Biochemist: The target is an actinomycete DNA-binding protein of the MmcQ/YjbR family, and the binder is a nanobody.

Target: MAVTYAQVREWVLALPGTREVMVEQWGHPTLRVGDKMIAGGAPDSPTMSVKATREEQAELIAGAPQTYAVADYVGRYGWVRVDLASADPEELHQVVVEAWRRTAPKRLVKEYESGQH

Starting nanobody: EVQLVESGGGLVQPGGSLTLSCAASGFTFSTAPMAWYRQAPGKKRELVAGILDDGSTAYADSVKGRFTISRDNAKNSVYLQMNSLRAEDTAVYYCAAPEKFDVDKMYEFDYWGQGTLVTVSS

Modelled complex:
């Protein structure tokens, strides 16, 4: 089943401390934990950008080059461009959760993970 | 001390072209991202275009295809080529730089120039 912006938004907003913020000058929302971005894209766009590490970016591209690419603009900082139609939902969900985990305050992450046991 | 000085604004007819320049000093320009913002009267300041140290660019949807941001590291300068200008492009244009680049806050800038006015009017 194809992933959509709405699905990614639901995954992000289920995580503590997250919010959707519209950036009018880019014409699309950003998904954040606190004031830090972890994902973004236009709701009707076939692609989104998601925060990752350089290592994770390379692994995702190697494993599914039809789905993942180096993001425009900030790709050298590990951001990955995702083709939502071809993305595996379980894998992308993990990418999103990892983006949140690396970015969120550690206190919030520990609280979340204790509830996930 | 960081200084950003914009120039090149003026009055131009719809459909015309204009080139803005921004001279930077007081920081290591060659490794810093730079951006152009604009603010029309009564409106919030909005991002127009950004450029990273490796030349990677991003543009607001409203200016894609009409505006081009560029940089010249030898001259510590960033430029905005504006083509096919419209009345809605009328604004004060600001050059911006971050104190320290944080990709998690890629749209947040700390240093601002005084601005240069662009008026598009027939």
């Amino acid at each position: 089943m194809a992933v959509t912006y709405a699905q990614v938004r639901e995954w992000v907003l289920a995580l503590p401390g997250t919010r959707e913020v519209m950036v009018e000058q880019w014409g699309h929302p950003t998904l954040r934990v606190g004031d830090k971005m972890i994902a973004g894209g236009a709701p009707d766009s076939p692609t989104m950008s998601v925060k990752a590490t350089r290592e994770e970016q390379a692994e995702l591209i190697a494993g599914a080059p039809q789905t993942y690419a180096v993001a425009d603009y900030v790709g050298r900082y590990g951001w990955v461009r995702v083709d939502l139609a071809s993305a595996d939902p379980e894998e992308l969900h993990q990418v999103v959760v990892e983006a949140w985990r690396r970015t969120a305050p550690k206190r919030l992450v520990k609280e979340y993970e204790s509830g996930q046991h | 001390e960081v200084q950003l000085v914009e120039s090149g604004g003026g009055l131009v007819q719809p459909g015309g072209s204009l080139t803005l320049s921004c001279a930077a000093s007081g920081f290591t320009f060659s490794t810093a991202p730079m951006a152009w913002y604009r603010q029309a009267p009564g409106k919030k300041r909005e991002l127009v275009a950004g450029i990273l140290d490796d030349g990677s660019t991003a543009y607001a949807d409203s200016v894609k295809g009409r505006f081009t941001i560029s940089r010249d590291n030898a001259k510590n300068s960033v430029y905005l080529q504006m083509n096919s200008l419209r009345a809605e492009d009328t604004a004060v244009y600001y050059c911006a730089a971050p104190e320290k680049f944080d990709v998690d806050k890629m749209y947040e800038f700390d240093y601002w120039g005084q601005g240069t006015l662009v008026t598009v009017s027939s």

How does the starting design sit?

Structural biologist: Every structure and outcome here is a computed prediction, not a laboratory measurement. Numbering runs sequentially along each chain, following no antibody scheme.

In CDR2, Leu52 and Ala58 lie against target Tyr73, while Asp53 and Asp54 form salt bridges with target Arg76. In CDR3, Phe101, Val103, Met106 and Tyr107 cover a hydrophobic target surface made of Trp26, Met37, Tyr73, Val74, Tyr77 and Trp79. Binder Asp104 and Lys105 pair with target Lys51 and Asp35, respectively.

Biochemist: Is predicted binding preserved, improved or reduced following Tyr107Asp in CDR3?

Structural biologist: Improved, so it is kept. Tyrosine rests on target Trp26 and Met37. Aspartate gives up Trp26 but gains a backbone hydrogen bond to target Gln25 and a salt bridge with Arg32, which may outweigh the lost ring.

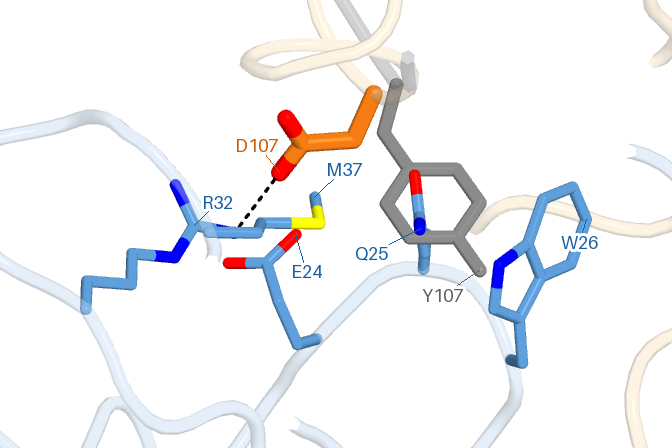
Tyr107Asp, with the old side chain gray, the new one orange, and target Gln25, Trp26, Arg32 and Met37 blue. Only one of the repeated predictions is pictured each time, with dashes for its possible hydrogen bonds; the text counts only contacts that most of the models share.

Biochemist: Would a Val103Ile variant, also in CDR3, lose grip?

Structural biologist: Yes, its modelled grip loosens sharply, so valine stays. Valine touches target Val74 and Tyr77, but with isoleucine the nanobody cannot be placed reliably. Perhaps the extra carbon fits poorly in this arrangement.

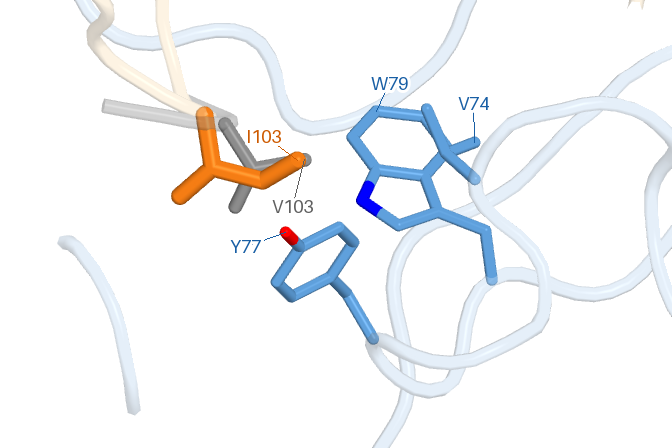
Val103Ile beside target Val74, Tyr77 and Trp79.

Biochemist: Is binding lost with Pro98Asn+Asp107Phe in CDR3?

Structural biologist: No, a gain is predicted, and both carry forward. Position 98 has no stable target contact either way, while phenylalanine trades aspartate's contacts for the rings of target Trp26 and Tyr73. The nanobody shifts: framework Leu47 leaves the target, framework Tyr37 hydrogen-bonds to the backbone of target Gln25, and binder Phe101 reaches target Tyr73 and Val74. Aromatic packing plausibly helps, but neither replacement can take sole credit.

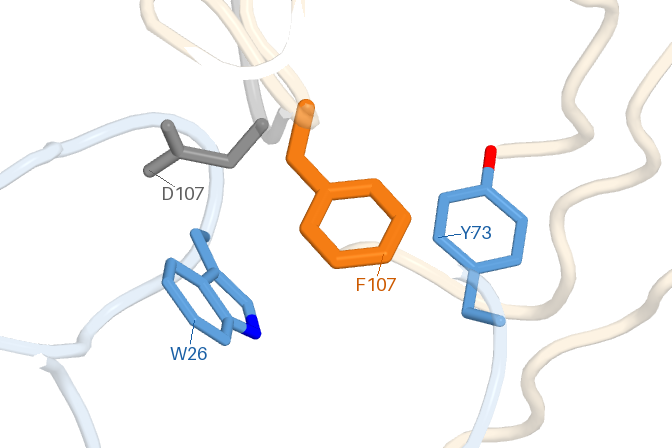
Asp107Phe beside target Trp26 and Tyr73, with the old binder overlaid on the new pose.

Biochemist: Does binding rise after Asp53Asn in CDR2?

Structural biologist: No, it is predicted to fall steeply, so aspartate stays. Asparagine is similar in size but neutral, and the salt bridge with target Arg76 disappears. Charge seems important here, although CDR3 contacts also rearrange.

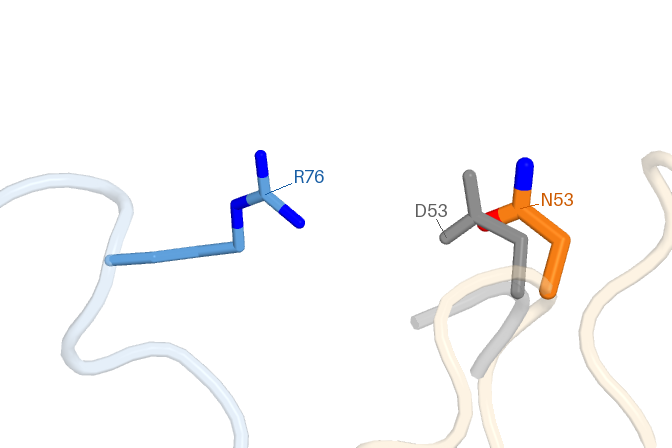
Asp53Asn beside target Arg76.

Biochemist: Is Ala32Pro in CDR1 likely to strengthen binding?

Structural biologist: No, it probably weakens it in the model, and is dropped. Neither residue holds a target contact, yet binder Tyr37 loses its hydrogen bond to target Gln25, and binder Asp104 its salt bridge with target Lys36. Other contacts form, so proline's rigidity may be resettling the interface indirectly.

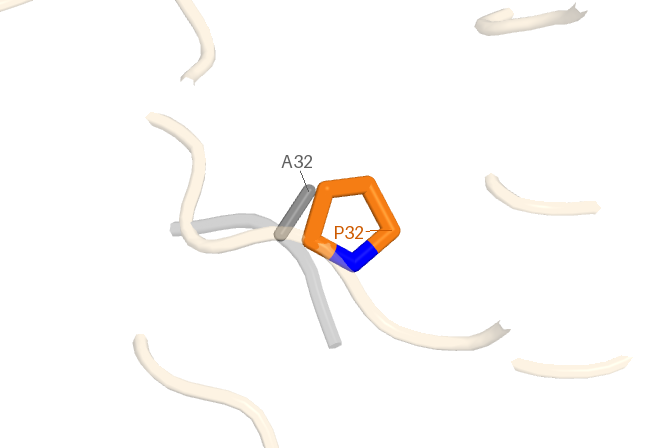
Ala32Pro, with no target residue near enough to draw.

Biochemist: What is expected of Asp53Lys+Met106Asn relative to the best design so far?

Structural biologist: Severely impaired binding, so neither is kept. No dependable pose emerges. Lysine could repel target Arg76, aspartate's partner, while polar asparagine in CDR3 may poorly replace methionine against target Trp26, Met37 and Tyr73. This step cannot separate those effects.

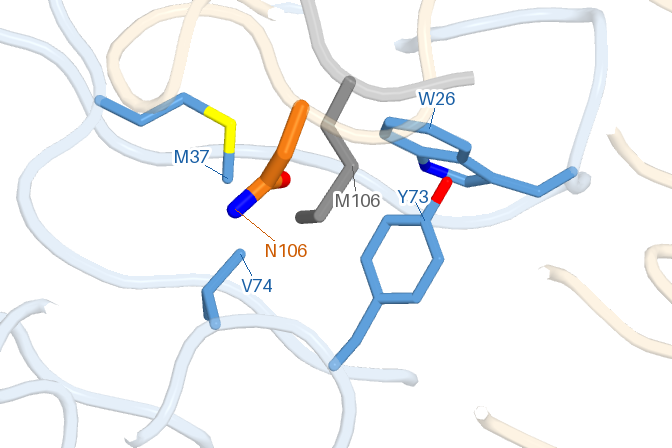
Met106Asn among target Trp26, Met37, Tyr73 and Val74.

Biochemist: Is binding preserved, improved or reduced following Asp54Asn+Phe109Gly, in CDR2 and CDR3?

Structural biologist: Greatly reduced in the prediction, and both are discarded. Beforehand, Asp54 pairs with target Arg76 and Phe109's backbone hydrogen-bonds to target Gln25; afterwards, the placement is uncertain. Lost charge, glycine's flexibility or both could be responsible.

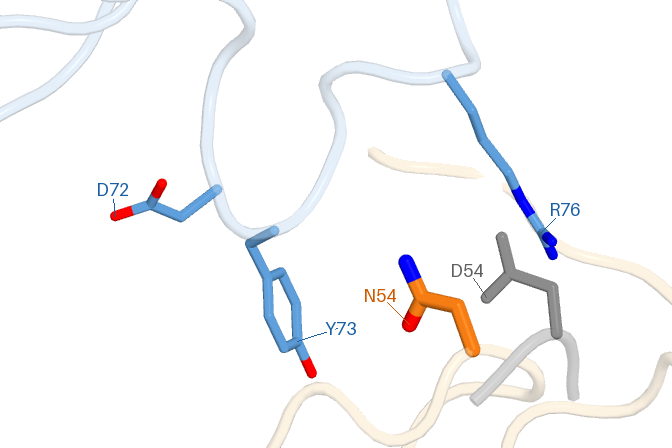
Asp54Asn near target Asp72, Tyr73 and Arg76.

Biochemist: Would an Asp53Gln variant lose grip?

Structural biologist: Yes, its computed grip loosens greatly, so aspartate remains. Glutamine is longer but finds no lasting contact to replace the bridge with target Arg76. Together with asparagine, this suggests that polarity cannot substitute for negative charge.

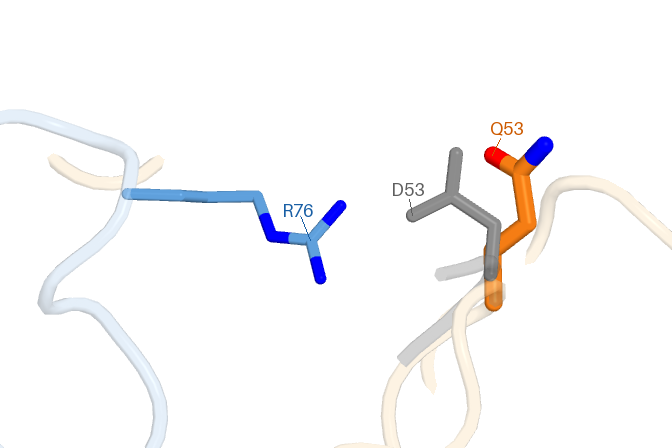
Asp53Gln beside target Arg76.

Biochemist: Is binding lost with Leu52Phe in CDR2?

Structural biologist: Yes, predicted binding declines sharply, and leucine stays. Both residues touch target Tyr73, but with phenylalanine, binder Phe101 loses that tyrosine and binder Met106 loses target Met37. The bulkier ring may displace its neighbours.

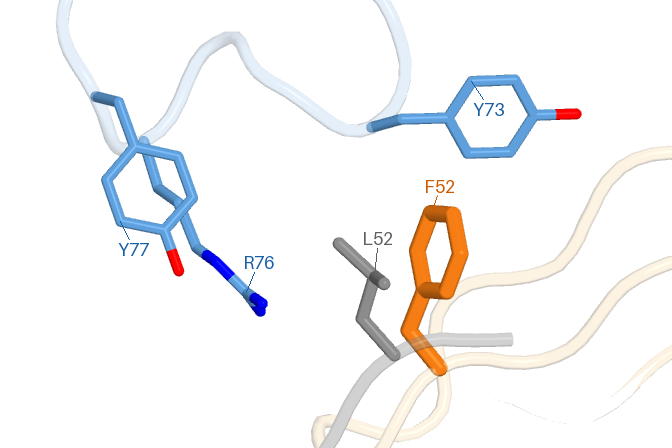
Leu52Phe near target Tyr73, Arg76 and Tyr77.

Biochemist: Does binding rise after Asp104Tyr in CDR3?

Structural biologist: No, it is expected to fall, so aspartate is retained. Tyrosine still touches target Lys36, hydrogen-bonds to Met37 through the backbone, and reaches target Lys51 and Thr103. But the Lys36 salt bridge is gone, and the added packing apparently does not compensate.

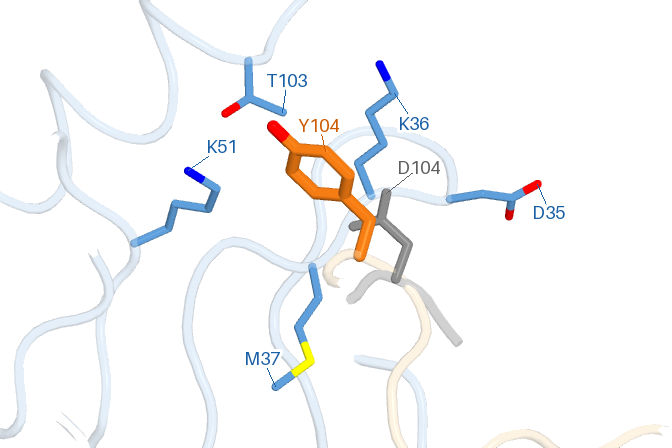
Asp104Tyr among target Asp35, Lys36, Met37, Lys51 and Thr103.

Biochemist: Is Phe101Leu in CDR3 likely to strengthen binding?

Structural biologist: No, much weaker binding is predicted, so phenylalanine stays. Its ring spans target Tyr73, Val74 and Tyr77, whereas leucine reaches only Tyr77. This patch seems to need a broad side chain as well as a hydrophobic one.

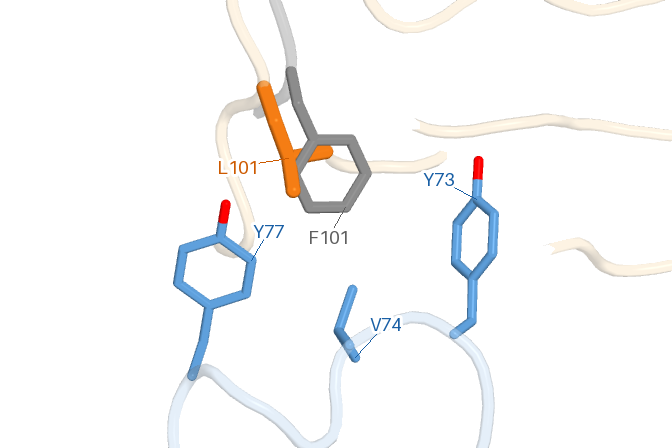
Phe101Leu beside target Tyr73, Val74 and Tyr77.

Biochemist: What is expected of Asp54Asn+Phe109Met against the best design so far?

Structural biologist: Binding is expected to be badly impaired, and neither is adopted. Methionine keeps the backbone hydrogen bond to target Gln25, while asparagine touches target Arg76 without the salt bridge. Binder Phe107 also loses target Tyr73, and binder Glu108 its bridge with target Arg32. The missing charge is a reasonable suspect, but Asp54Asn is not isolated here.

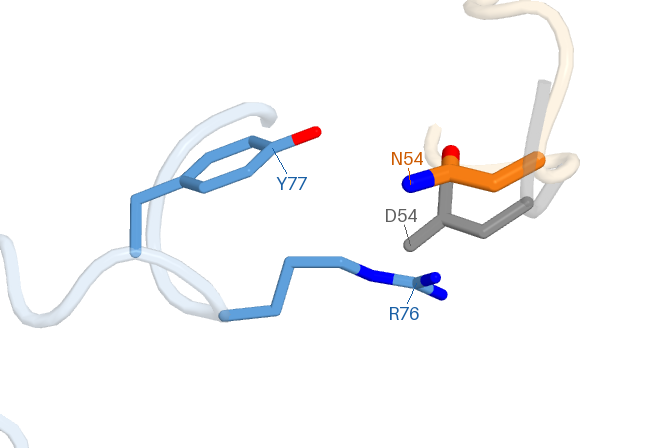
Asp54Asn beside target Arg76 and Tyr77.

Biochemist: Is binding preserved, improved or reduced following Val103Ile on the present design?

Structural biologist: Improved in the prediction, so it carries forward. Valine now touches target Tyr77 and Trp79, and isoleucine adds Val74. The same replacement fares far worse before Pro98Asn+Asp107Phe, so the shifted pose may have made room for it. A replacement's value can depend on its background.

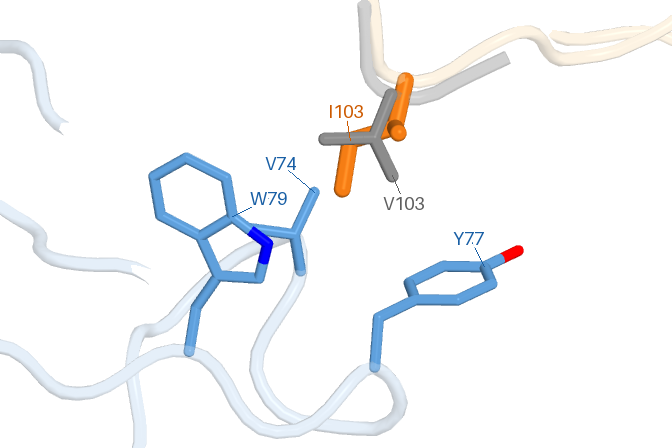
Val103Ile beside target Val74, Tyr77 and Trp79.

Biochemist: Would a Thr31Ile+Glu108Gln variant lose grip?

Structural biologist: No, its modelled grip tightens, and both are kept. Position 31 in CDR1 has no persistent target contact, and position 108 in CDR3 touches target Val23 before and after. The contacts do not explain the gain or show which replacement supplies it.

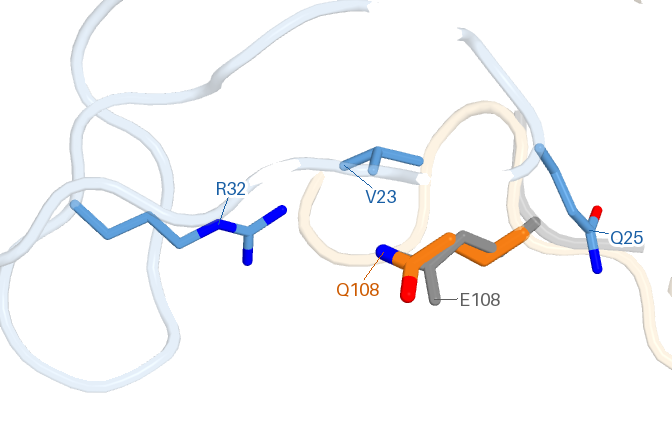
Glu108Gln near target Val23, Gln25 and Arg32.

Biochemist: Is binding lost with Phe107Leu?

Structural biologist: Yes, a large decline is predicted, so phenylalanine stays. Both touch target Trp26 and Tyr73, so the partners alone offer no explanation. A flat ring may fit them better in this pose. That is no universal rule for this position, since aspartate beats tyrosine in the earlier pose with different contacts.

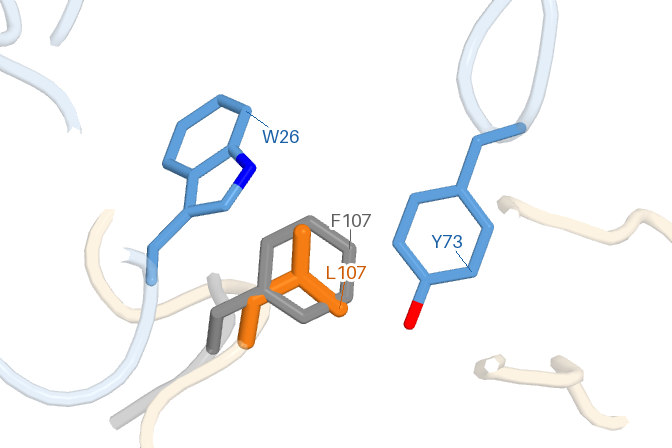
Phe107Leu beside target Trp26 and Tyr73.

Biochemist: Does binding rise after Leu52Ile+Ile103Asn?

Structural biologist: No, computed binding falls steeply, and both are rejected. Position 52 still touches target Tyr73. Asparagine keeps target Tyr77, loses Val74 and swaps packing on Trp79 for a hydrogen bond. A polar group may suit this hydrophobic patch poorly, though altered branching at 52 could contribute.

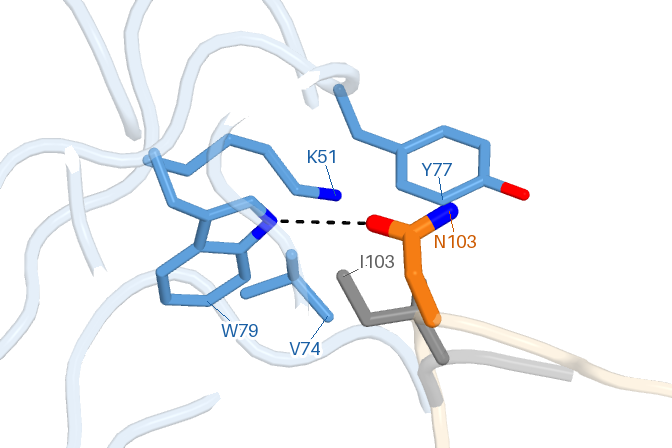
Ile103Asn among target Lys51, Val74, Tyr77 and Trp79.

Biochemist: Which design is best overall?

Structural biologist: The one carrying Thr31Ile+Pro98Asn+Val103Ile+Tyr107Phe+Glu108Gln. It is predicted to bind far better than the start, with a confidently modelled interface.

Its sequence: EVQLVESGGGLVQPGGSLTLSCAASGFTFSIAPMAWYRQAPGKKRELVAGILDDGSTAYADSVKGRFTISRDNAKNSVYLQMNSLRAEDTAVYYCAANEKFDIDKMFQFDYWGQGTLVTVSS

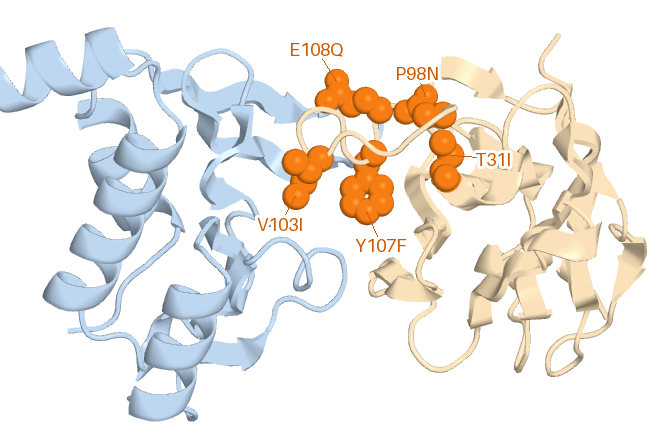
The whole final complex, with the target pale blue, the binder pale orange, and side chains that differ from the start as orange spheres.

Biochemist: What does this target want from a binder?

Structural biologist: The predictions favor a hydrophobic core flanked by acidic side chains. In the core, they favor aromatic Phe101 and aliphatic Ile103 over target Val74 and Tyr77, with the isoleucine also reaching Trp79. Binder Met106 and Phe107 cover target Trp26 and Tyr73, and binder Leu52 meets the same tyrosine. At the flanks, they favor Asp53 and probably Asp54 facing target Arg76, and Asp104 facing target Lys36. Binder Tyr37 and the Phe109 backbone hold target Gln25 through hydrogen bonds.

They disfavor removing those negative charges, shrinking the rings at 101 or 107 to leucine, enlarging 52 to phenylalanine, and placing proline at 32. Polar residues at 103 and 106 also look unpromising, though that evidence comes only from paired replacements. Isoleucine at 103 is favored only after the pose shifts, so side-chain size is best judged in the current pose.